The target is a bacterial protein of the GYD domain superfamily.

Target sequence: MSLYIMLSTLSESGRRVLRERPGWIRKVNADVKRMGARVLAQYAVLGPYDFVTVIEAPDNATISRVSVELGARGGVAGMTMAAIPLEEFISRLEHNGKAGARKKR

Starting minibinder: NSENFSEETIRRKGEVLWEIVLERLAEQGADPQDVLIGARYSAKDGFSVEYILLSDPSVPHSIFIPAEEMIAAWEANGLDEVADEVRRARAQ

The predicted pose of the binder on its target:
Amino acid sequence: MSLYIMLSTLSESGRRVLRERPGWIRKVNADVKRMGARVLAQYAVLGPYDFVTVIEAPDNATISRVSVELGARGGVAGMTMAAIPLEEFISRLEHNGKAGARKKR
Amino acid sequence: NSENFSEETIRRKGEVLWEIVLERLAEQGADPQDVLIGARYSAKDGFSVEYILLSDPSVPHSIFIPAEEMIAAWEANGLDEVADEVRRARAQ
């Protein structure tokens, strides 16, 4: 399983649907689950995006399908970033530096 | 907006477009395991897909599925009510 961050924006029609039926977001998340991904955390945010979603998926093809099918639903558009936990990133740098495993808890 | 459709119809709408995206990725030589995708649907204009290759993430790529192609694909899959939404949007 790999980690991804999706940054999403609502269209004019998506904002209208959300006001009328806020539970619509739960239906969107159910589609993510059916496609084999799992929402770990999701936030409504302020700024240039409307939602930030942390997603686990088995591979890039799965998250790419999620992105396409969510977009195709209409009312929302997203972009996806691959992510790794920061401690994993640090550990990989320590191994690539040939300093040996220095991770201490 | 397609929010009057059943959840099954919405799911099938998306599945049809995903299959087209897979075909376009193959035509462009892009492996689905090597991409990250963002997509935006417009009933009036079409389906806009942007992606990057993880092997070369500095180069943006795009796929555009025009409204006529969406209509034909949905009709071929028995989704006439979805295709009619696009026809109505384009008549505006």

None of these binders has been made or assayed, and every structure and binding effect is a computed prediction.

Problem 1. The starting binder is the first template. What follows from mutating glutamate 15 to tyrosine and leucine 17 to arginine in its first helix, and alanine 39 to valine in its first strand?

Solution. Predicted affinity falls sharply. Tyr15 lies more closely against target Arg65 and Glu69, and Arg17 trades contact with target Ala72 for hydrogen bonds to the backbone of Val68 and Gly71. Val39 meets target Met79, while binder Ile37 loses its hold on target Ser67 and Val68. The strand may be displaced, but no single mutation can be blamed.

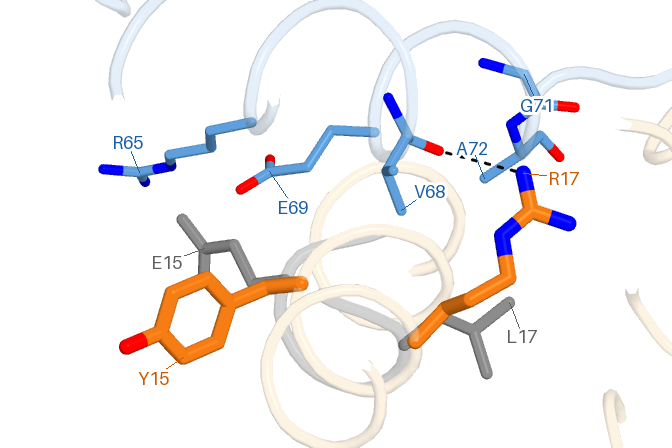
Leucine 17 to arginine and glutamate 15 to tyrosine near target Arg65, Val68, Glu69, Gly71 and Ala72, with old side chains gray, new ones orange and target residues blue. Dashes in these pictures mark polar contacts in a single prediction; some don't hold up in repeat predictions, and the text doesn't count them.

Problem 2. How does the template respond to asparagine 1 to aspartate, leucine 36 to alanine and phenylalanine 47 to aspartate?

Solution. Predicted affinity drops steeply, and the binder cannot be placed reliably. In the template, Asn1 hydrogen-bonds to target Ser13, Leu36 rests on target Tyr4, Thr80 and Met81, and Phe47 covers target Val68 and Ala72. Removing both hydrophobic side chains plausibly costs the most.

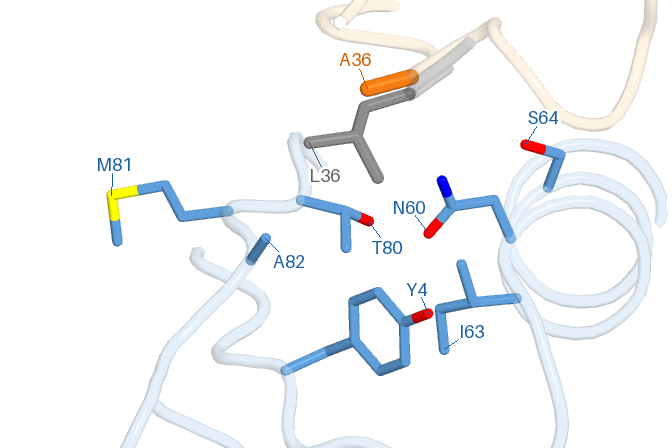
Leucine 36 to alanine, overlaid on the template's pose, near target Tyr4, Thr80 and Met81.

Problem 3. What does alanine 39 to methionine do alone?

Solution. It lowers predicted affinity. Ala39 sits lightly against target residues including Ser67, Val68 and Gly71, whereas Met39 only grazes Gly78 and Met79. As with valine here, binder Ile37 loses its backbone hydrogen bond to target Ser67, suggesting little room for a larger side chain.

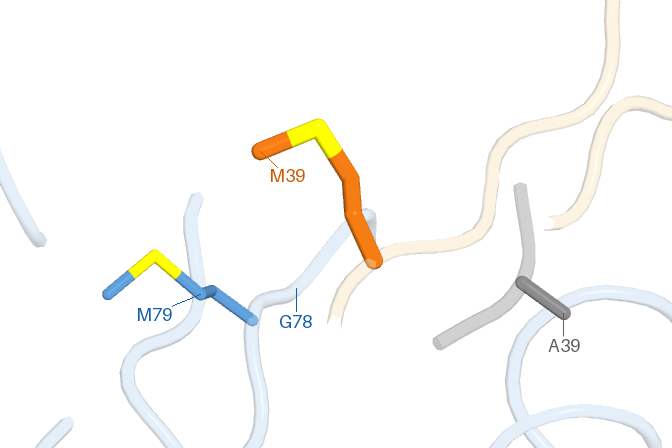
Alanine 39 to methionine near target Gly78 and Met79, with the template overlaid on the new pose.

Problem 4. What is the effect of phenylalanine 47 to leucine, in the second strand?

Solution. Predicted affinity falls. The ring covered target Val68 and Ala72, but leucine just brushes Val68, and binder Ile37 also loses contact with that valine. This patch seems to need reach as well as hydrophobicity.

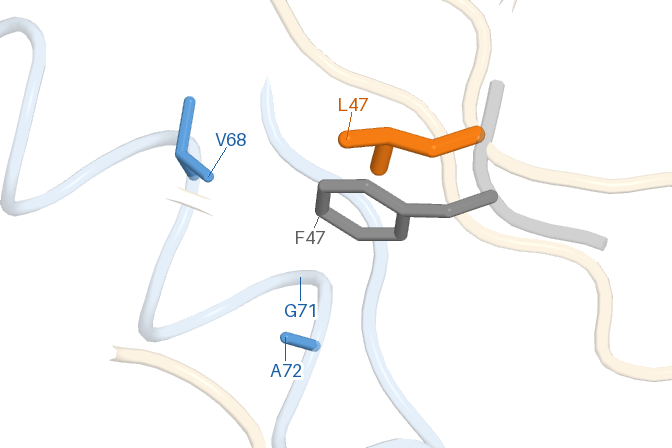
Phenylalanine 47 to leucine beside target Val68, Gly71 and Ala72.

Problem 5. What comes of glutamate 3 to aspartate, in the opening loop?

Solution. Predicted affinity holds roughly steady. Glu3 leaned on target Val17, and the shorter Asp3 only skims Val17 and Arg21. The charge is kept, and this peripheral contact appears to matter little.

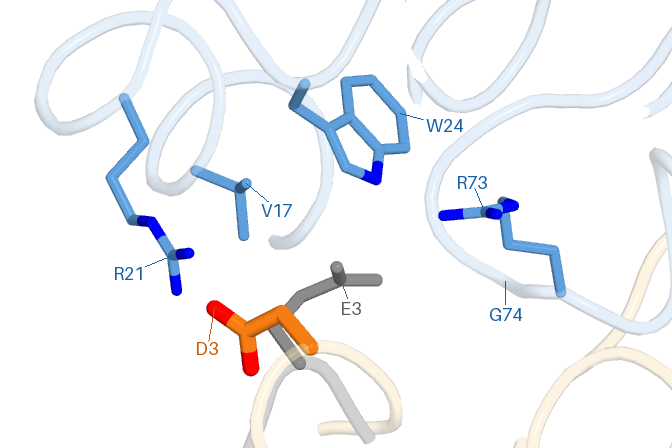
Glutamate 3 to aspartate near target Val17 and Arg21.

Problem 6. How do glutamate 7 to lysine, leucine 17 to tyrosine and phenylalanine 47 to methionine fare together?

Solution. Predicted affinity falls a long way, with no dependable binding position. Glu7 formed a salt bridge with target Arg73 and lay against Lys27, so lysine could be repelled by both. The other mutations alter side chains covering target Ala72, and the effects cannot be separated.

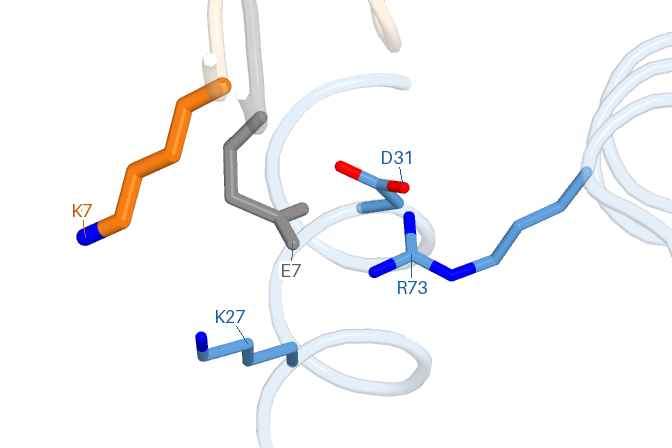
Glutamate 7 to lysine, overlaid on the template's pose, near target Lys27, Asp31 and Arg73.

Problem 7. What happens with tryptophan 74 to phenylalanine, in the second helix?

Solution. Predicted affinity rises, and this design becomes the template. Neither ring makes lasting contact with the target, and binder Asn1 even lets go of target Ser13. The contacts do not explain the gain, which might arise within the binder's own fold.

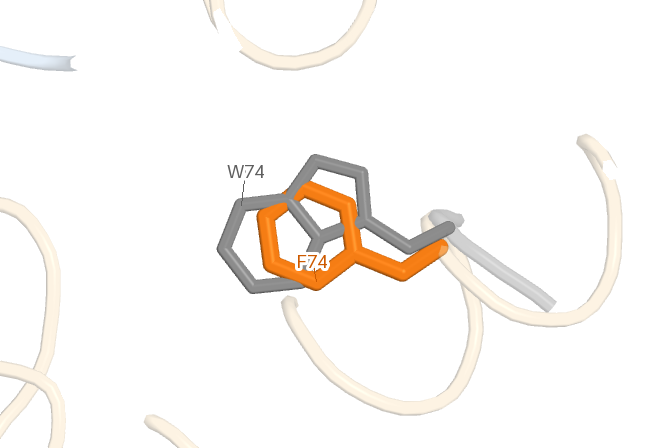
Tryptophan 74 to phenylalanine, with no target residue near enough to draw.

Problem 8. With Phe74 in place, what does glutamate 15 to isoleucine do?

Solution. Predicted affinity declines. In this template Glu15 forms a salt bridge with target Arg65, while isoleucine makes only glancing contact with Arg65 and Glu69. A hydrocarbon side chain probably suits these charged neighbors less well.

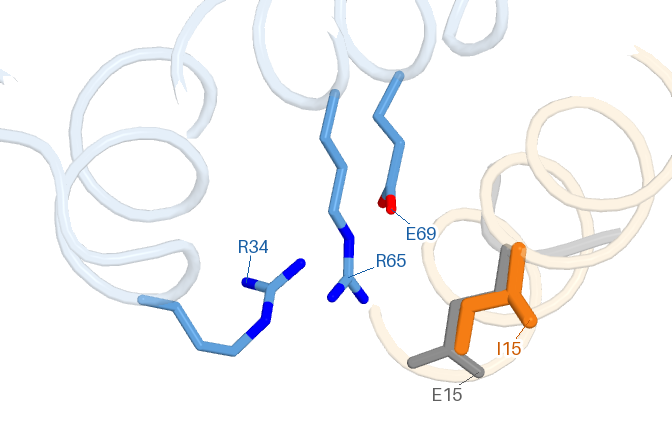
Glutamate 15 to isoleucine near target Arg34, Arg65 and Glu69.

Problem 9. What follows from leucine 36 to phenylalanine, in the first strand?

Solution. Predicted affinity is essentially unchanged, so Leu36 stays. The ring keeps contact with target Met81 and Ala82 but gives up Tyr4 and Thr80. New contacts elsewhere, such as binder Trp18 with target Glu69, may compensate.

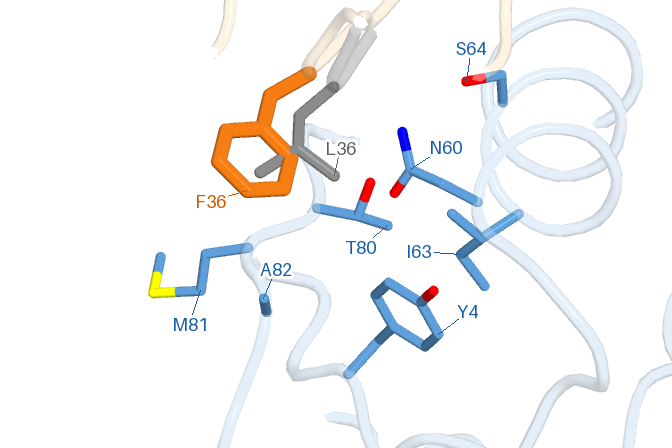
Leucine 36 to phenylalanine near target Tyr4, Thr80, Met81 and Ala82.

Problem 10. What results from glutamate 3 to aspartate, isoleucine 10 to threonine and phenylalanine 47 to asparagine?

Solution. A large fall in predicted affinity results, and the binder's placement becomes uncertain. Ile10 lay along target Arg73, and Phe47 covered target Val68, Gly71 and Ala72. Since Asp3 alone was tolerated earlier, the smaller, polar replacements at 10 and 47 are the likelier causes.

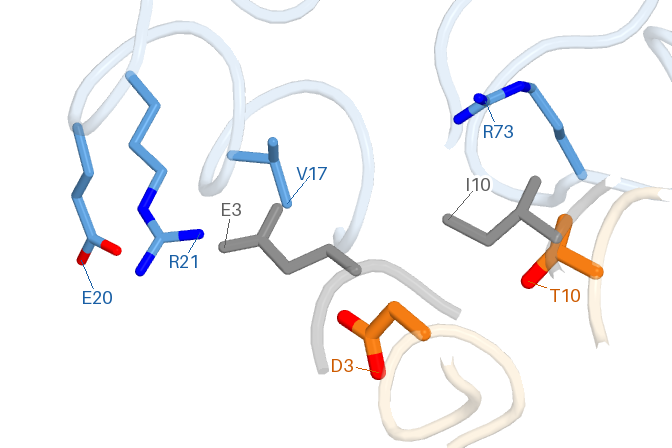
Glutamate 3 to aspartate and isoleucine 10 to threonine near target Val17, Glu20, Arg21 and Arg73.

Problem 11. What results from glutamate 3 to aspartate, aspartate 31 to serine and leucine 54 to isoleucine, all in loops?

Solution. Predicted affinity rises sharply, making this the new template. Asp3 stays against target Val17, swaps a salt bridge with Arg21 for a backbone hydrogen bond, and nears the like-charged Glu20. Binder residue 31 has no lasting target contact before or after, and residue 54 still just grazes target Asn60.

Elsewhere, binder Lys13 gains a hydrogen bond to the backbone of target Arg73, and binder Trp18 reaches target Glu69. Both also appeared in design 9 without benefit, so the contacts leave the gain unexplained, and no one mutation earns the credit.

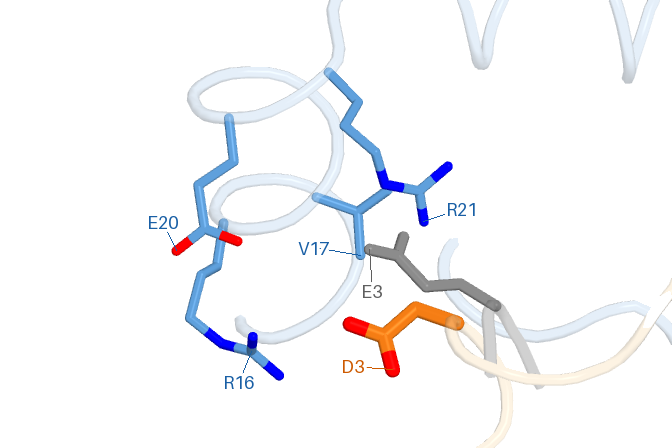
Glutamate 3 to aspartate near target Arg16, Val17, Glu20 and Arg21.

Problem 12. The template now carries Asp3, Ser31, Ile54 and Phe74. What do aspartate 3 to glutamate, glutamate 7 to proline and arginine 11 to aspartate do?

Solution. Predicted affinity falls. Asp11 turns a like-charge encounter with target Arg34 into a salt bridge, but lies near target Asp31. Glu3 only brushes target Arg21, and Pro7 gives up contact with target Lys27 and the salt bridge to Arg73. Proline may also disturb the first helix, though its share of the loss is unknown.

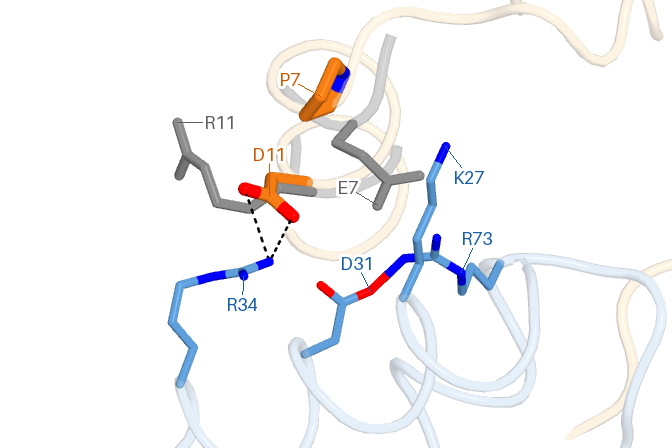
Arginine 11 to aspartate and glutamate 7 to proline near target Lys27, Asp31, Arg34 and Arg73.

Problem 13. What is the effect of tryptophan 18 to serine, in the first helix?

Solution. Predicted affinity plunges. Trp18 spreads across Ser64, Arg65, Val68 and Glu69 on a target helix, whereas serine reaches only Glu69. The broad ring probably buries surface that a small side chain leaves open.

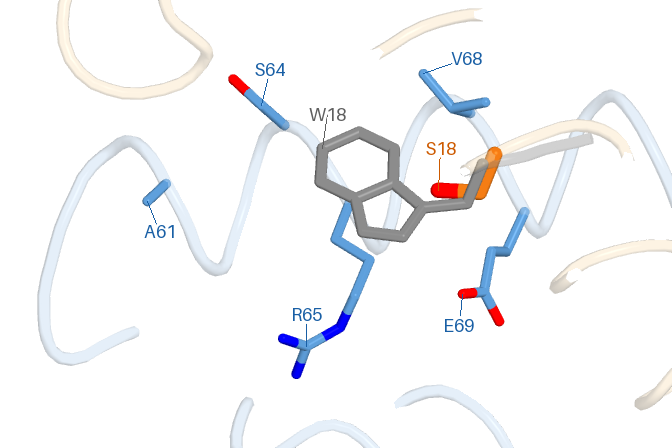
Tryptophan 18 to serine near target Ser64, Arg65, Val68 and Glu69.

Problem 14. How does isoleucine 54 to valine fare?

Solution. Predicted affinity stays about level, and Ile54 is kept. Either side chain only skims target Asn60, so losing a methyl group seems to cost little.

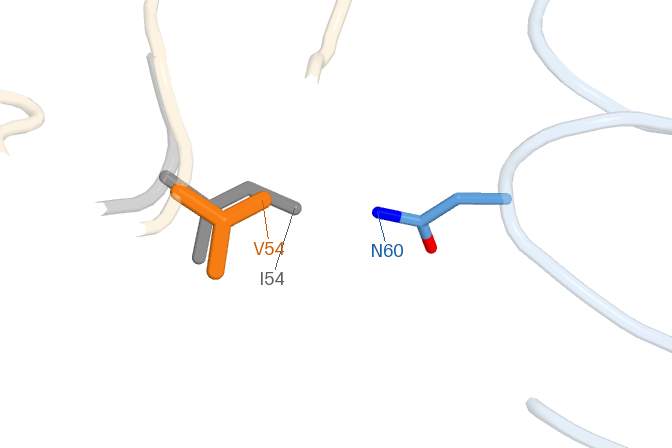
Isoleucine 54 to valine near target Asn60.

Problem 15. What comes of tryptophan 18 to valine?

Solution. Predicted affinity falls heavily. Valine touches target Val68 and Glu69 but misses Ser64 and Arg65. Taken with serine, this suggests that the position needs size and that hydrophobicity alone is not enough.

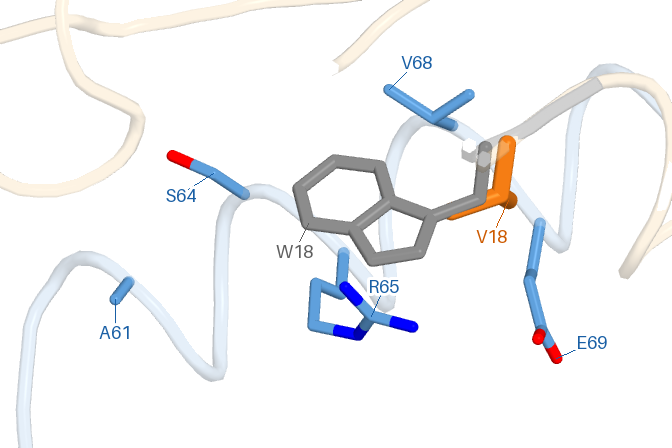
Tryptophan 18 to valine near target Ser64, Arg65, Val68 and Glu69.

Problem 16. What happens with arginine 40 to glutamate, in the first strand?

Solution. Predicted affinity hardly moves, and Arg40 stays. Both side chains lie against target Ala77, and neither forms a salt bridge with the target, which may be why the sign of the charge matters so little.

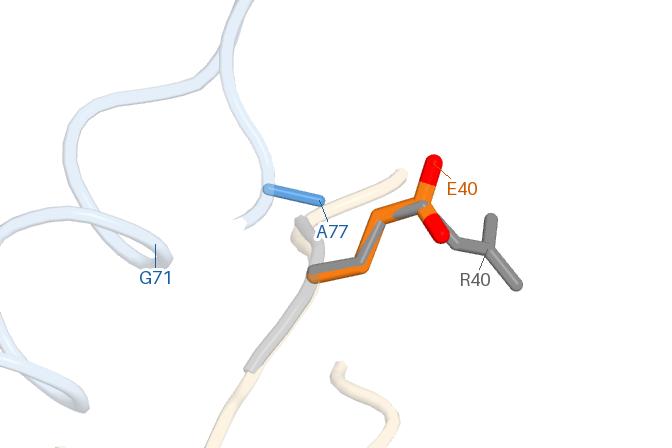
Arginine 40 to glutamate near target Gly71 and Ala77.

Problem 17. What does glutamate 15 to aspartate do?

Solution. It leaves predicted affinity much the same, and the template stands. Here Glu15 only grazes target Arg65 and Glu69. Asp15 forms a salt bridge with Arg65, but its closeness to the like-charged Glu69 may cancel the benefit.

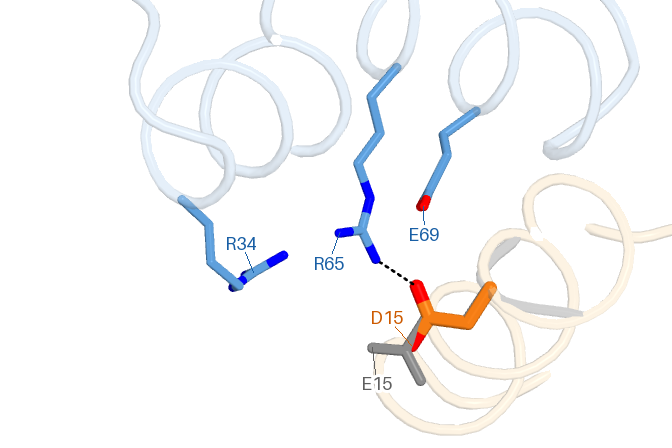
Glutamate 15 to aspartate near target Arg34, Arg65 and Glu69.

The best design overall is design 11, with predicted affinity far above the start and a confidently modelled interface. It carries glutamate 3 to aspartate, aspartate 31 to serine, leucine 54 to isoleucine and tryptophan 74 to phenylalanine.

Final sequence: NSDNFSEETIRRKGEVLWEIVLERLAEQGASPQDVLIGARYSAKDGFSVEYILISDPSVPHSIFIPAEEMIAAFEANGLDEVADEVRRARAQ

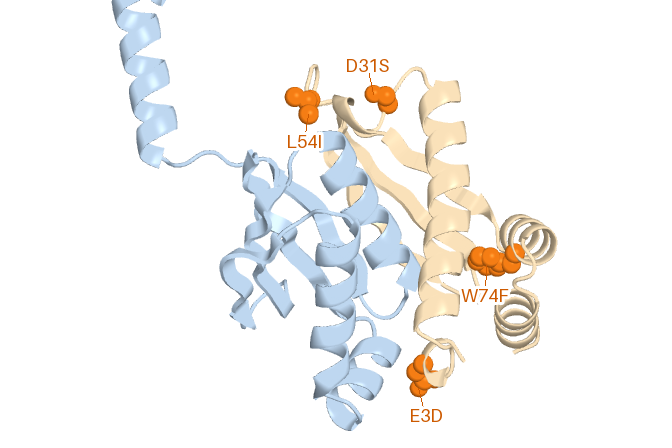
The final complex, with the target pale blue, the binder pale orange and side chains that differ from the start as orange spheres.

For this target, the predictions favor broad hydrophobic coverage of the helix face from Ser64 to Ala72. Large aromatic rings at binder positions 18 and 47 have the clearest support, with binder Leu17, Val21, Ile37 and Tyr41 covering the same face. A small residue at binder 39 appears to let the strand keep its backbone hydrogen bond to target Ser67, and either leucine or phenylalanine at binder 36 serves against target Met81.

Around this core, the predictions favor an acid at binder 15 near target Arg65 and, less certainly, binder Glu7 and Ile10 beside target Arg73. Binder positions 3, 40 and 54 tolerate the single mutations tried. Away from the interface, phenylalanine is preferred to tryptophan at binder 74. The changes to avoid are shrinking the rings at 18 or 47, enlarging residue 39, putting isoleucine at 15 and, probably, putting lysine or proline at 7.